The binder covers a patch of an archaeal Endonuclease V built from short helical stretches and the loops around them. Aromatic and aliphatic side chains run across this surface, with charged groups along its margins. The binder is a 63-residue miniprotein that lays two helices against it.

Target sequence: MNDSFETLEHIGGVDASYRDRHAYGSCVVLNRAMDVLEVATSMTKVTFPYIPTFFSYHEFPVVKEAVQKVKTRIDLLFVDGNGLIHPRLGFASHLGIAVDLPTIGVAKNLLCGNLPRKPKEVGETQPVRLNDEVVGYAAKTYKTANPIYISPGHRISLDSARRITFDFCEYKLPEPIRNAHKESKRLRSHSM

Starting binder: MTARQQRIYEKYRKSFLAAYDAVVAQWQQAVMDGDDKRADALADKQSRMLKQYRKTVEEIEAM

Backbone model:
Amino acid sequence: MNDSFETLEHIGGVDASYRDRHAYGSCVVLNRAMDVLEVATSMTKVTFPYIPTFFSYHEFPVVKEAVQKVKTRIDLLFVDGNGLIHPRLGFASHLGIAVDLPTIGVAKNLLCGNLPRKPKEVGETQPVRLNDEVVGYAAKTYKTANPIYISPGHRISLDSARRITFDFCEYKLPEPIRNAHKESKRLRSHSM
Amino acid sequence: MTARQQRIYEKYRKSFLAAYDAVVAQWQQAVMDGDDKRADALADKQSRMLKQYRKTVEEIEAM
Repeated sequence: MNDSFETLEHIGGVDASYRDRHAYGSCVVLNRAMDVLEVATSMTKVTFPYIPTFFSYHEFPVVKEAVQKVKTRIDLLFVDGNGLIHPRLGFASHLGIAVDLPTIGVAKNLLCGNLPRKPKEVGETQPVRLNDEVVGYAAKTYKTANPIYISPGHRISLDSARRITFDFCEYKLPEPIRNAHKESKRLRSHSM
Repeated sequence: MTARQQRIYEKYRKSFLAAYDAVVAQWQQAVMDGDDKRADALADKQSRMLKQYRKTVEEIEAM
């Protein structure tokens, strides 16, 4: 996939949380200095049975709504979930198609694909291959943390997904995802 | 992309998403029904649709 963004000034992050038959979604927008420019949230009741293999499909509507509420232009969206490191359509890819934004998927665990060895040094990446193609990278982003797994979601190259993810990591995870996670948990904690 | 490519891409993206989401809903129903044969076939269909989507987007970008 090729990069579809001309500038990289406004970077979004999304997350969802779930409690007591409610799903809570957040989208945060940061600038390159990592200042939070905007936060949007959404909530919906979940009226069908919770099924673990469907978890991303439970999250999708609230996250999409949160992204759509954002008024600031988003150049690129970090998504807690997989892009190309997936047997079918990863959550980051699905969301990117739906909202028409470039997306990077970042996951804490390897879902699928071949990774002969994990990265050891901060800054190191190792390719993840699925069906003999590189679909993403295992990345060591913080010295005391396990690797994260980076993959293009939508309209971004492999190289840009890897490089840009490191640009936004102060700790293990990209700051847009960390901020979105804080907001979705805060929203869940204040709900009845 | 050019303005024309963007319009073609936008129409295609919306059409793909509608069709793909319908297949996902059918897959979810097959899983809930315990119809493993149908669920496997729908998962395969999802994979084929994704391959075609990515190929078509590359073609639009190369126009």

All structures and binding outcomes here are computational predictions, and none comes from an assay.

At the start, binder helix 1 spans the patch. Its Y9 and R13 meet target D100, F16 and L17 rest on target I97, Y20 lies on target L89, and W27, Q28 and V31 gather around target F54. From helix 2, L50 contacts target R88 and L89, and Y53 contacts target I97. Each mutant is compared with the parent sequence, meaning the best design so far.

Our model estimates that Q28E diminishes binding. In the parent, Q28 of helix 1 lies against target F54, while the mutant has no reliable pose. Glutamate keeps the size but adds a charge, which may be costly to bury beside an aromatic ring. Q28 stays.

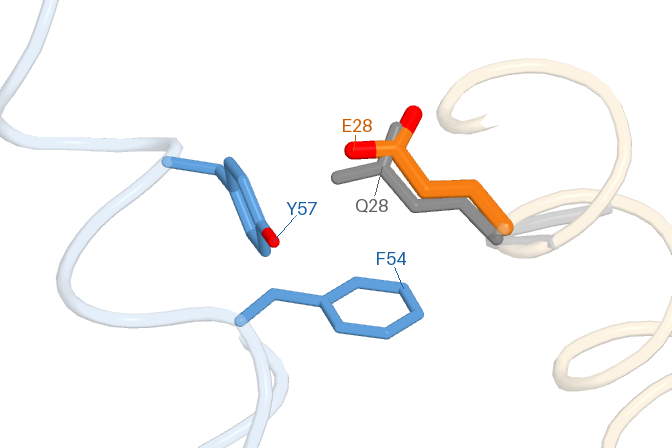
Q28E, laid onto the parent's pose near target F54 and Y57, with the old side chain gray, the new one orange and target residues blue. Here and below, any dashes link polar atoms that lie close in one sampled model; the discussion ignores those that don't recur across predictions.

The binder bearing A41E is predicted to stick to the target about as well as the parent. Neither side chain at this helix 2 position makes lasting contact with the target, which probably explains why the charge is tolerated. The edit is not kept.

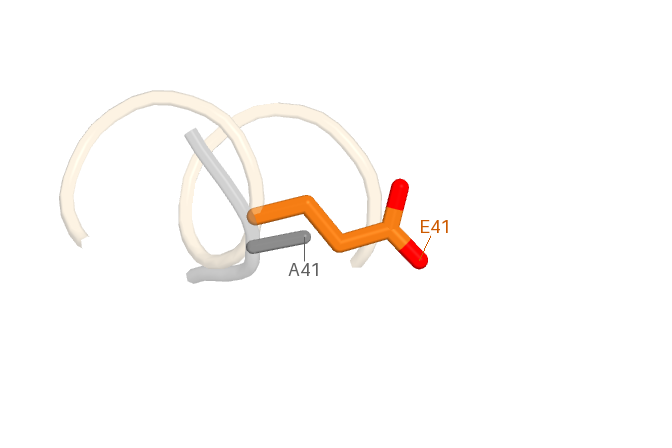
A41E, with no target residue close enough to draw.

In this model, E10V/R13K appears to leave the binder far worse at binding, with no dependable pose. In helix 1 of the parent, E10 sits near the like charge of target D100. R13 forms a salt bridge with D100 and hydrogen bonds to the backbone of target I97 and A98. Lysine keeps the charge but lacks arginine's broad array of donors, and valine is a poorer helix former than glutamate. Either could be responsible, and both are dropped.

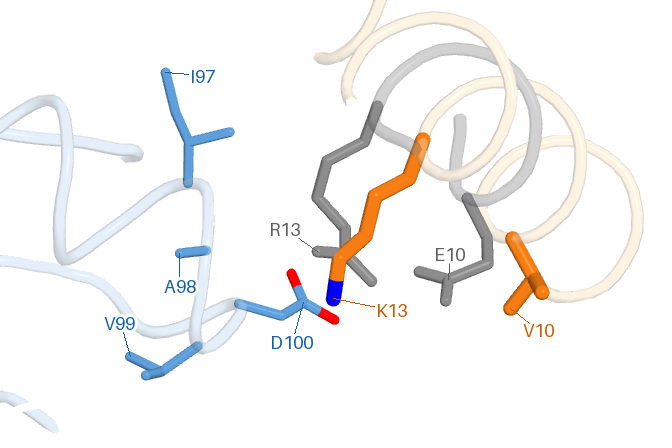
E10V/R13K beside target I97, A98, V99 and D100.

Our model estimates that S47W/R54T greatly boosts binding. Both positions are in helix 2. S47 only grazes target P87 and R88, whereas W47 lies against target F54, H86, R88 and L89. Binder position 54 trades faint contact with target L84, R88 and S93 for faint contact with I97. The pose shifts, adding a salt bridge from binder D44 to target R88 and a hydrogen bond from binder Y20 to target H94, while binder Y9 loses its bond to target H154. A large ring filling space that serine leaves empty is a plausible cause, though the edits are not separated. This becomes the parent sequence.

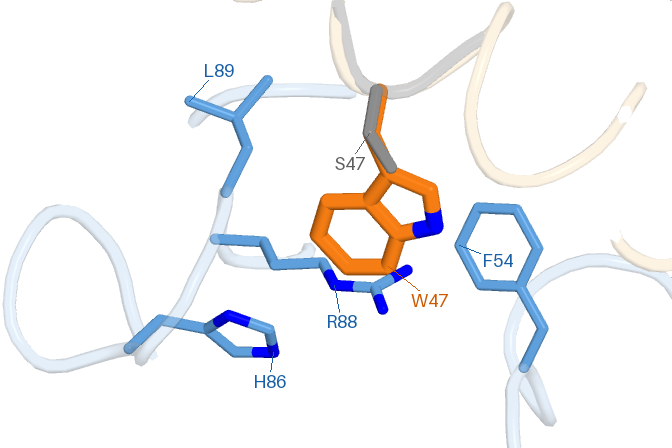
S47W among target F54, H86, R88 and L89, with the old binder laid onto the new pose.

The binder bearing M32E/Q46L is predicted to stick far worse than the parent. M32 of helix 1 rests on target F48 in the current pose, and Q46 of helix 2 brushes target F54 and Y57. Neither replacement holds a contact, and binder Q28 and V31 lose their packing on target F48 and I51, respectively. A charge in place of methionine may loosen this nonpolar end of the interface, but Q46L could contribute too. The parent stands.

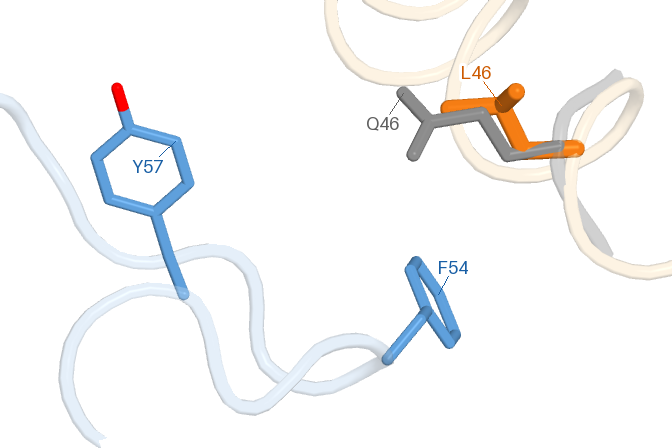
Q46L near target F54 and Y57.

In this model, W47F appears to leave the binder better at binding. The smaller ring gives up target H86 but still meets target F54, R88 and L89. One helical turn away, binder K51 now leans on R88 and hydrogen bonds to its backbone. Phenylalanine may fill the space well enough while letting helix 2 settle against this loop. F47 is carried forward.

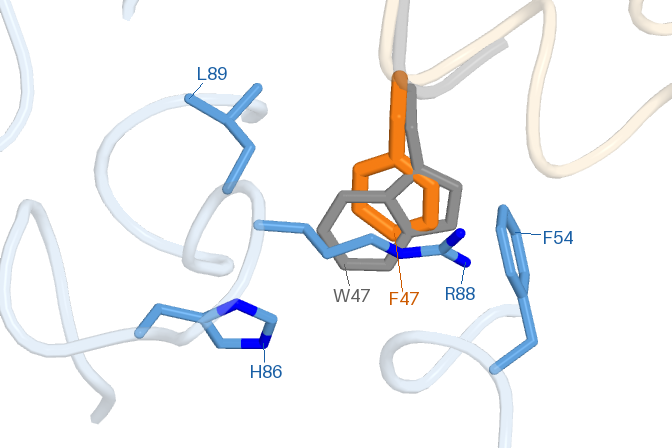
W47F with target F54, H86, R88 and L89.

Our model estimates that K14E/V24L sharply diminishes binding. In helix 1, position 14 has no lasting target contact with either charge. V24 has none in the parent, while L24 reaches target Y57. Binder Q46 also picks up that tyrosine, and binder V57 loses target R155. These contacts do not explain so large a drop, and added packing evidently does not guarantee a better prediction. Neither edit is kept.

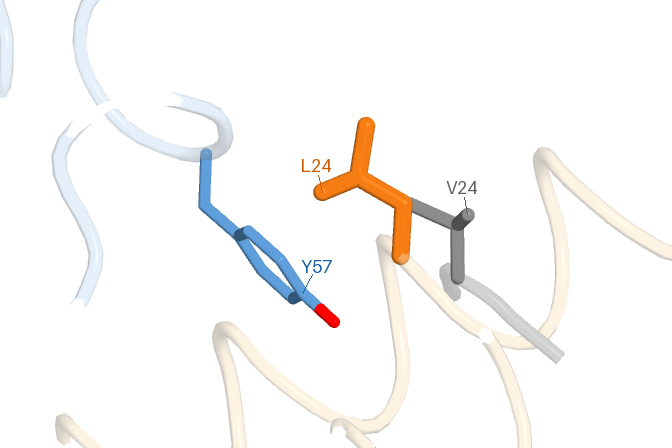
V24L next to target Y57.

The binder bearing K45R is expected to stick about as well as the parent. This helix 2 edit preserves the positive charge, and neither residue steadily engages the target. K45 stays.

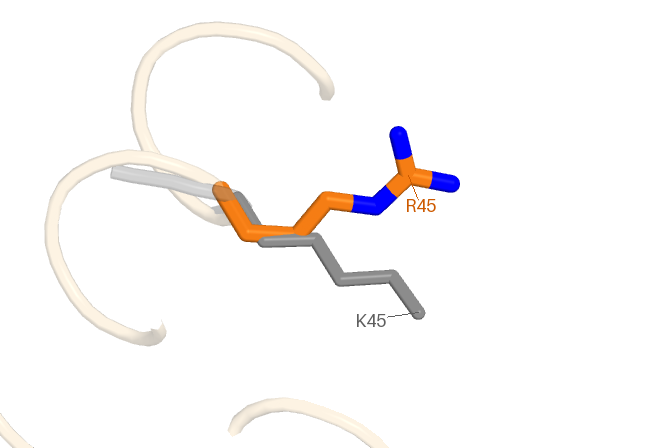
K45R, with no target residue within drawing range.

In this model, F16L/L50I appears to leave the binder much worse at binding, and its placement becomes uncertain. In the parent, F16 of helix 1 skims target I97, and L50 of helix 2 sits against target L89, H94 and I97. Both replacements are still hydrophobic, so shape is the likelier problem. Leucine is smaller than phenylalanine, and isoleucine branches close to the helix backbone. The pair is discarded without showing which matters more.

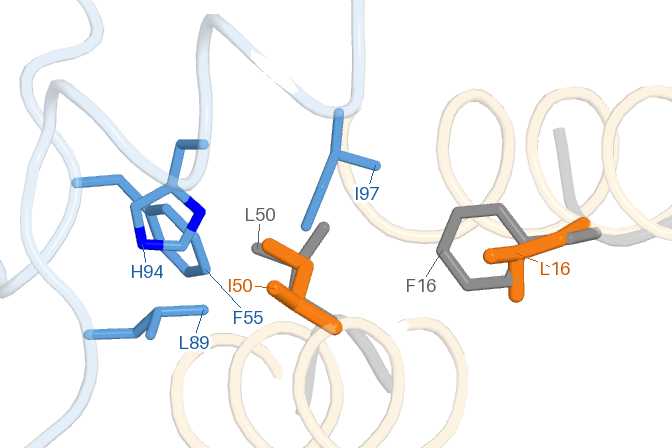
F16L/L50I near target F55, L89, H94 and I97.

Our model estimates that Y9H/M32A greatly weakens binding, leaving no trustworthy pose. The edits lie at opposite ends of the contact face of helix 1. Y9 packs against target D100 and hydrogen bonds to it, and M32 covers target F48. Histidine may be too short to make that bond, and alanine removes most of methionine's nonpolar surface. Either loss could account for the result, and the parent is unchanged.

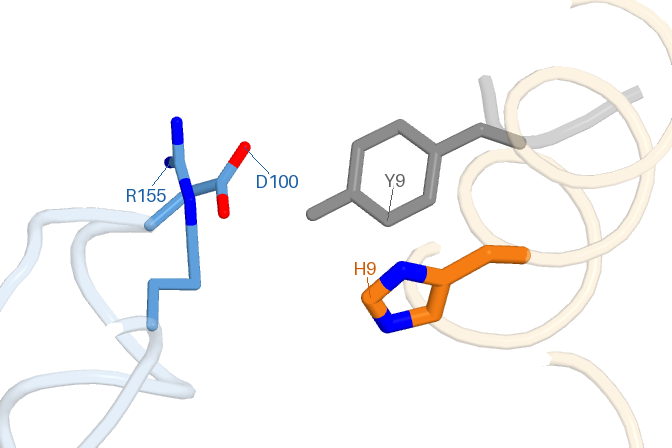
Y9H beside target D100 and R155.

The binder bearing V31F/Y53F is predicted to stick far worse than the parent. In helix 1, F31 keeps the valine's contacts with target P49 and I51 and adds F48. In helix 2, F53 rests on target I97 and H154 just as the tyrosine does. Crowding at position 31 or the missing hydroxyl at 53 might matter, but the contacts give no clear reason. Both edits are set aside.

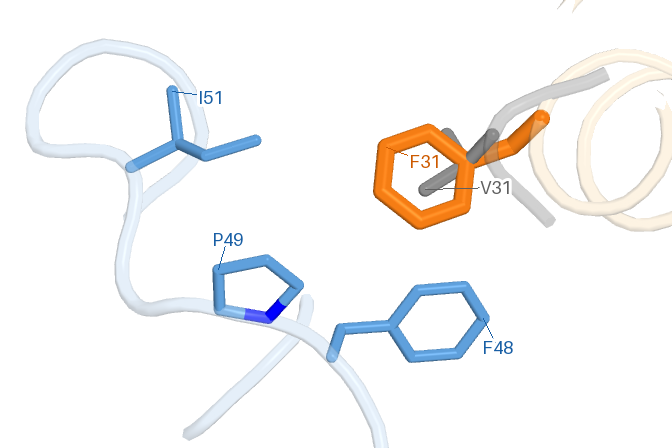
V31F against target F48, P49 and I51.

In this model, L50Q appears to leave the binder far worse at binding. The leucine's contacts with target L89, H94 and I97 give way to a complex with no reliable pose. In this parent, a polar amide probably cannot replace the nonpolar packing in the middle of the interface. The edit is not adopted.

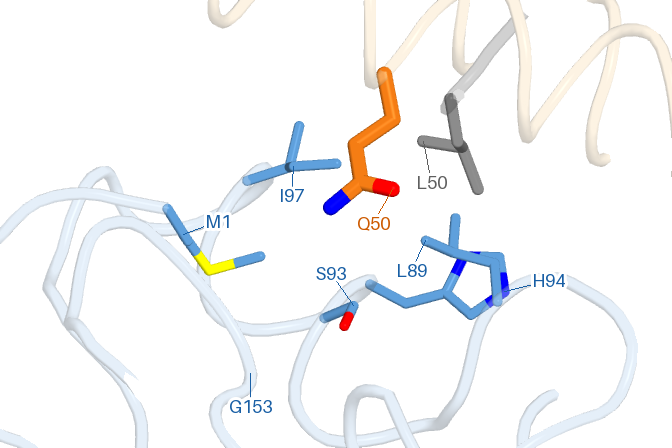
L50Q with target L89, H94 and I97 among the surrounding residues.

Our model estimates that L50Q/T54R boosts binding. Q50 retains only target L89 from the leucine's contacts. Binder T54 hardly reaches target I97 and H154, but the restored arginine lies against target M1 and L84. The pose shifts again. Binder Y9 regains its hydrogen bond to target H154 and packs against target R155, and binder E10 returns to the vicinity of target D100. Meanwhile binder F47 loses target L89, and binder K51 loses its backbone bond to target R88.

Since L50Q alone is predicted to do so poorly, R54 makes the difference between these two mutants, perhaps by supporting a pose that accommodates glutamine. T54R is not tested alone, so Q50 is not shown to be a gain in itself. Both edits enter the parent sequence.

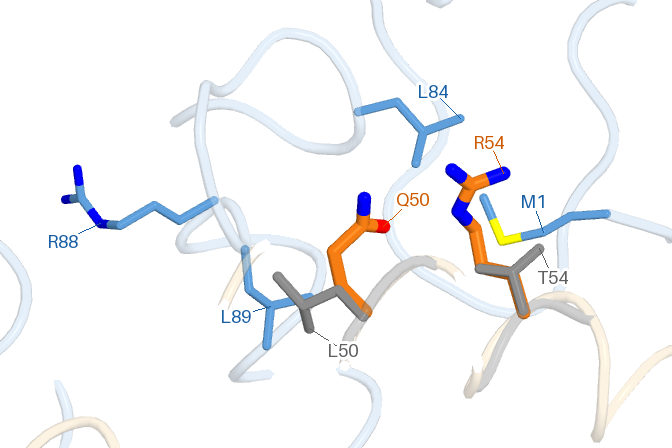
L50Q/T54R with target M1, L84, R88 and L89, the old binder laid onto the new pose.

The binder bearing E58D is predicted to stick about as well as the parent. E58 of helix 2 hydrogen bonds to the backbone of target M1, while the shorter aspartate only brushes target M1 and N2. This bond at the target's chain end seems to contribute little. E58 stays.

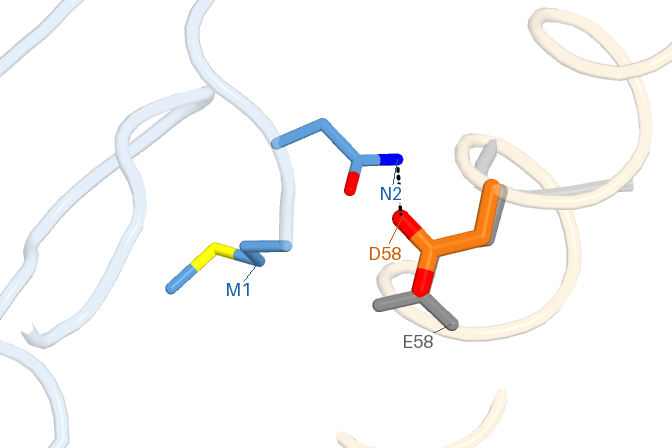
E58D near target M1 and N2.

In this model, D21N appears to leave the binder no better or worse at binding. Both side chains hydrogen bond from helix 1 to target H94, suggesting that the negative charge is unnecessary. The parent keeps D21.

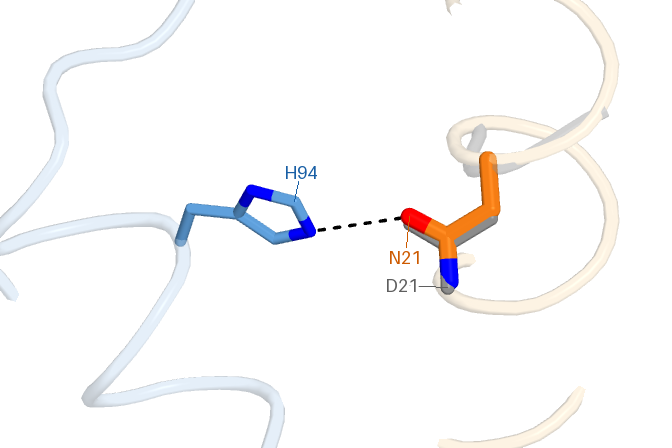
D21N facing target H94.

Our model estimates that E10Q leaves binding essentially unchanged. In helix 1, the amide replaces a like-charge approach to target D100 with a hydrogen bond, but binder Q46 loses its hydrogen bond to target R88. The two changes may offset each other, or both may be minor. E10 is retained.

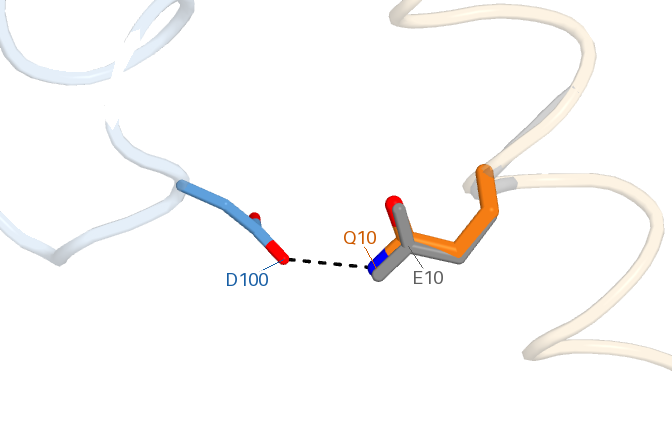
E10Q beside target D100.

The binder bearing Y9E/Y53Q is expected to stick far worse than the parent, and it has no dependable pose. Y9 of helix 1 hydrogen bonds to target D100 and H154 and lies against R155. Y53 of helix 2 packs against target I97 and H154 and also hydrogen bonds to the histidine. The edits remove both rings and put an acid near D100, any of which could undo this end of the interface. Neither is kept.

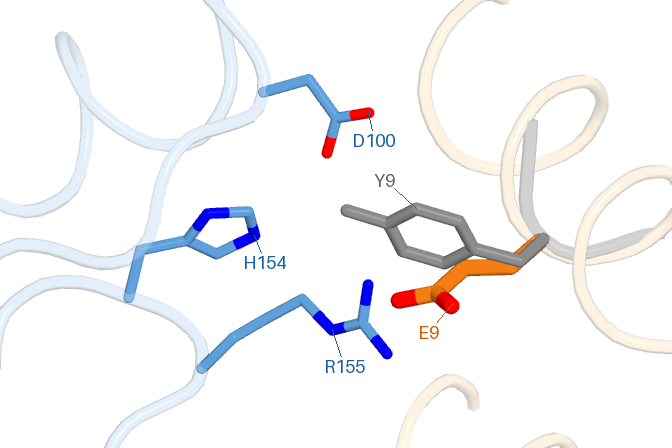
Y9E, laid onto the parent's pose by target D100, H154 and R155.

The best design overall comes from the L50Q/T54R mutant. With R54 restored, it differs from the start only by S47F/L50Q. It is predicted to bind far better than the starting binder, and its modelled interface is confident.

Final binder: MTARQQRIYEKYRKSFLAAYDAVVAQWQQAVMDGDDKRADALADKQFRMQKQYRKTVEEIEAM

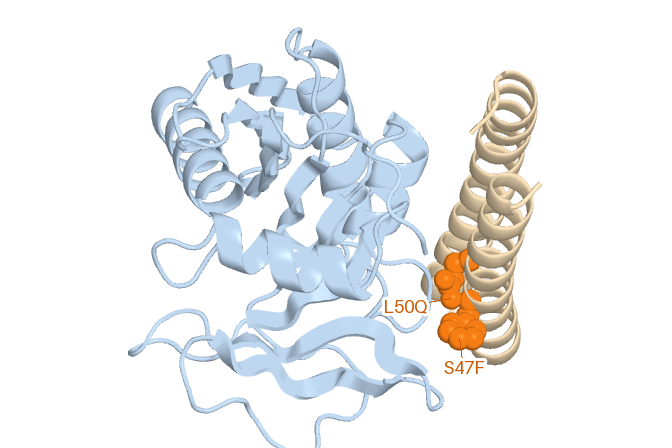
The final complex, with the target pale blue, the binder pale orange and side chains that differ from the start as orange spheres.

The predictions favor a binder that covers the nonpolar stretch from target F54 to I97 and makes polar contacts at its edge. Binder W27, Q28, V31 and M32 surround target F54, and they are best left uncharged. Binder F16, L17 and Y20 cover target I97, A98, L89 and H94. At binder position 47, an aromatic ring against target R88 is favored, phenylalanine more than tryptophan. Position 50 depends on its neighbor, with leucine preferred beside T54 and glutamine accepted beside R54.

Around target D100 and H154, the predictions favor keeping binder Y9, R13 and Y53, which combine packing with hydrogen bonds, although each is only ever changed alongside another residue. Binder positions 10, 21, 41, 45 and 58 accept the polar swaps tried singly, with no predicted gain. The changes to avoid are glutamate at position 28, glutamine at 50 without the supporting arginine and, more tentatively, extra bulk at 24 or 31 or a shorter side chain at 9, 16 or 32.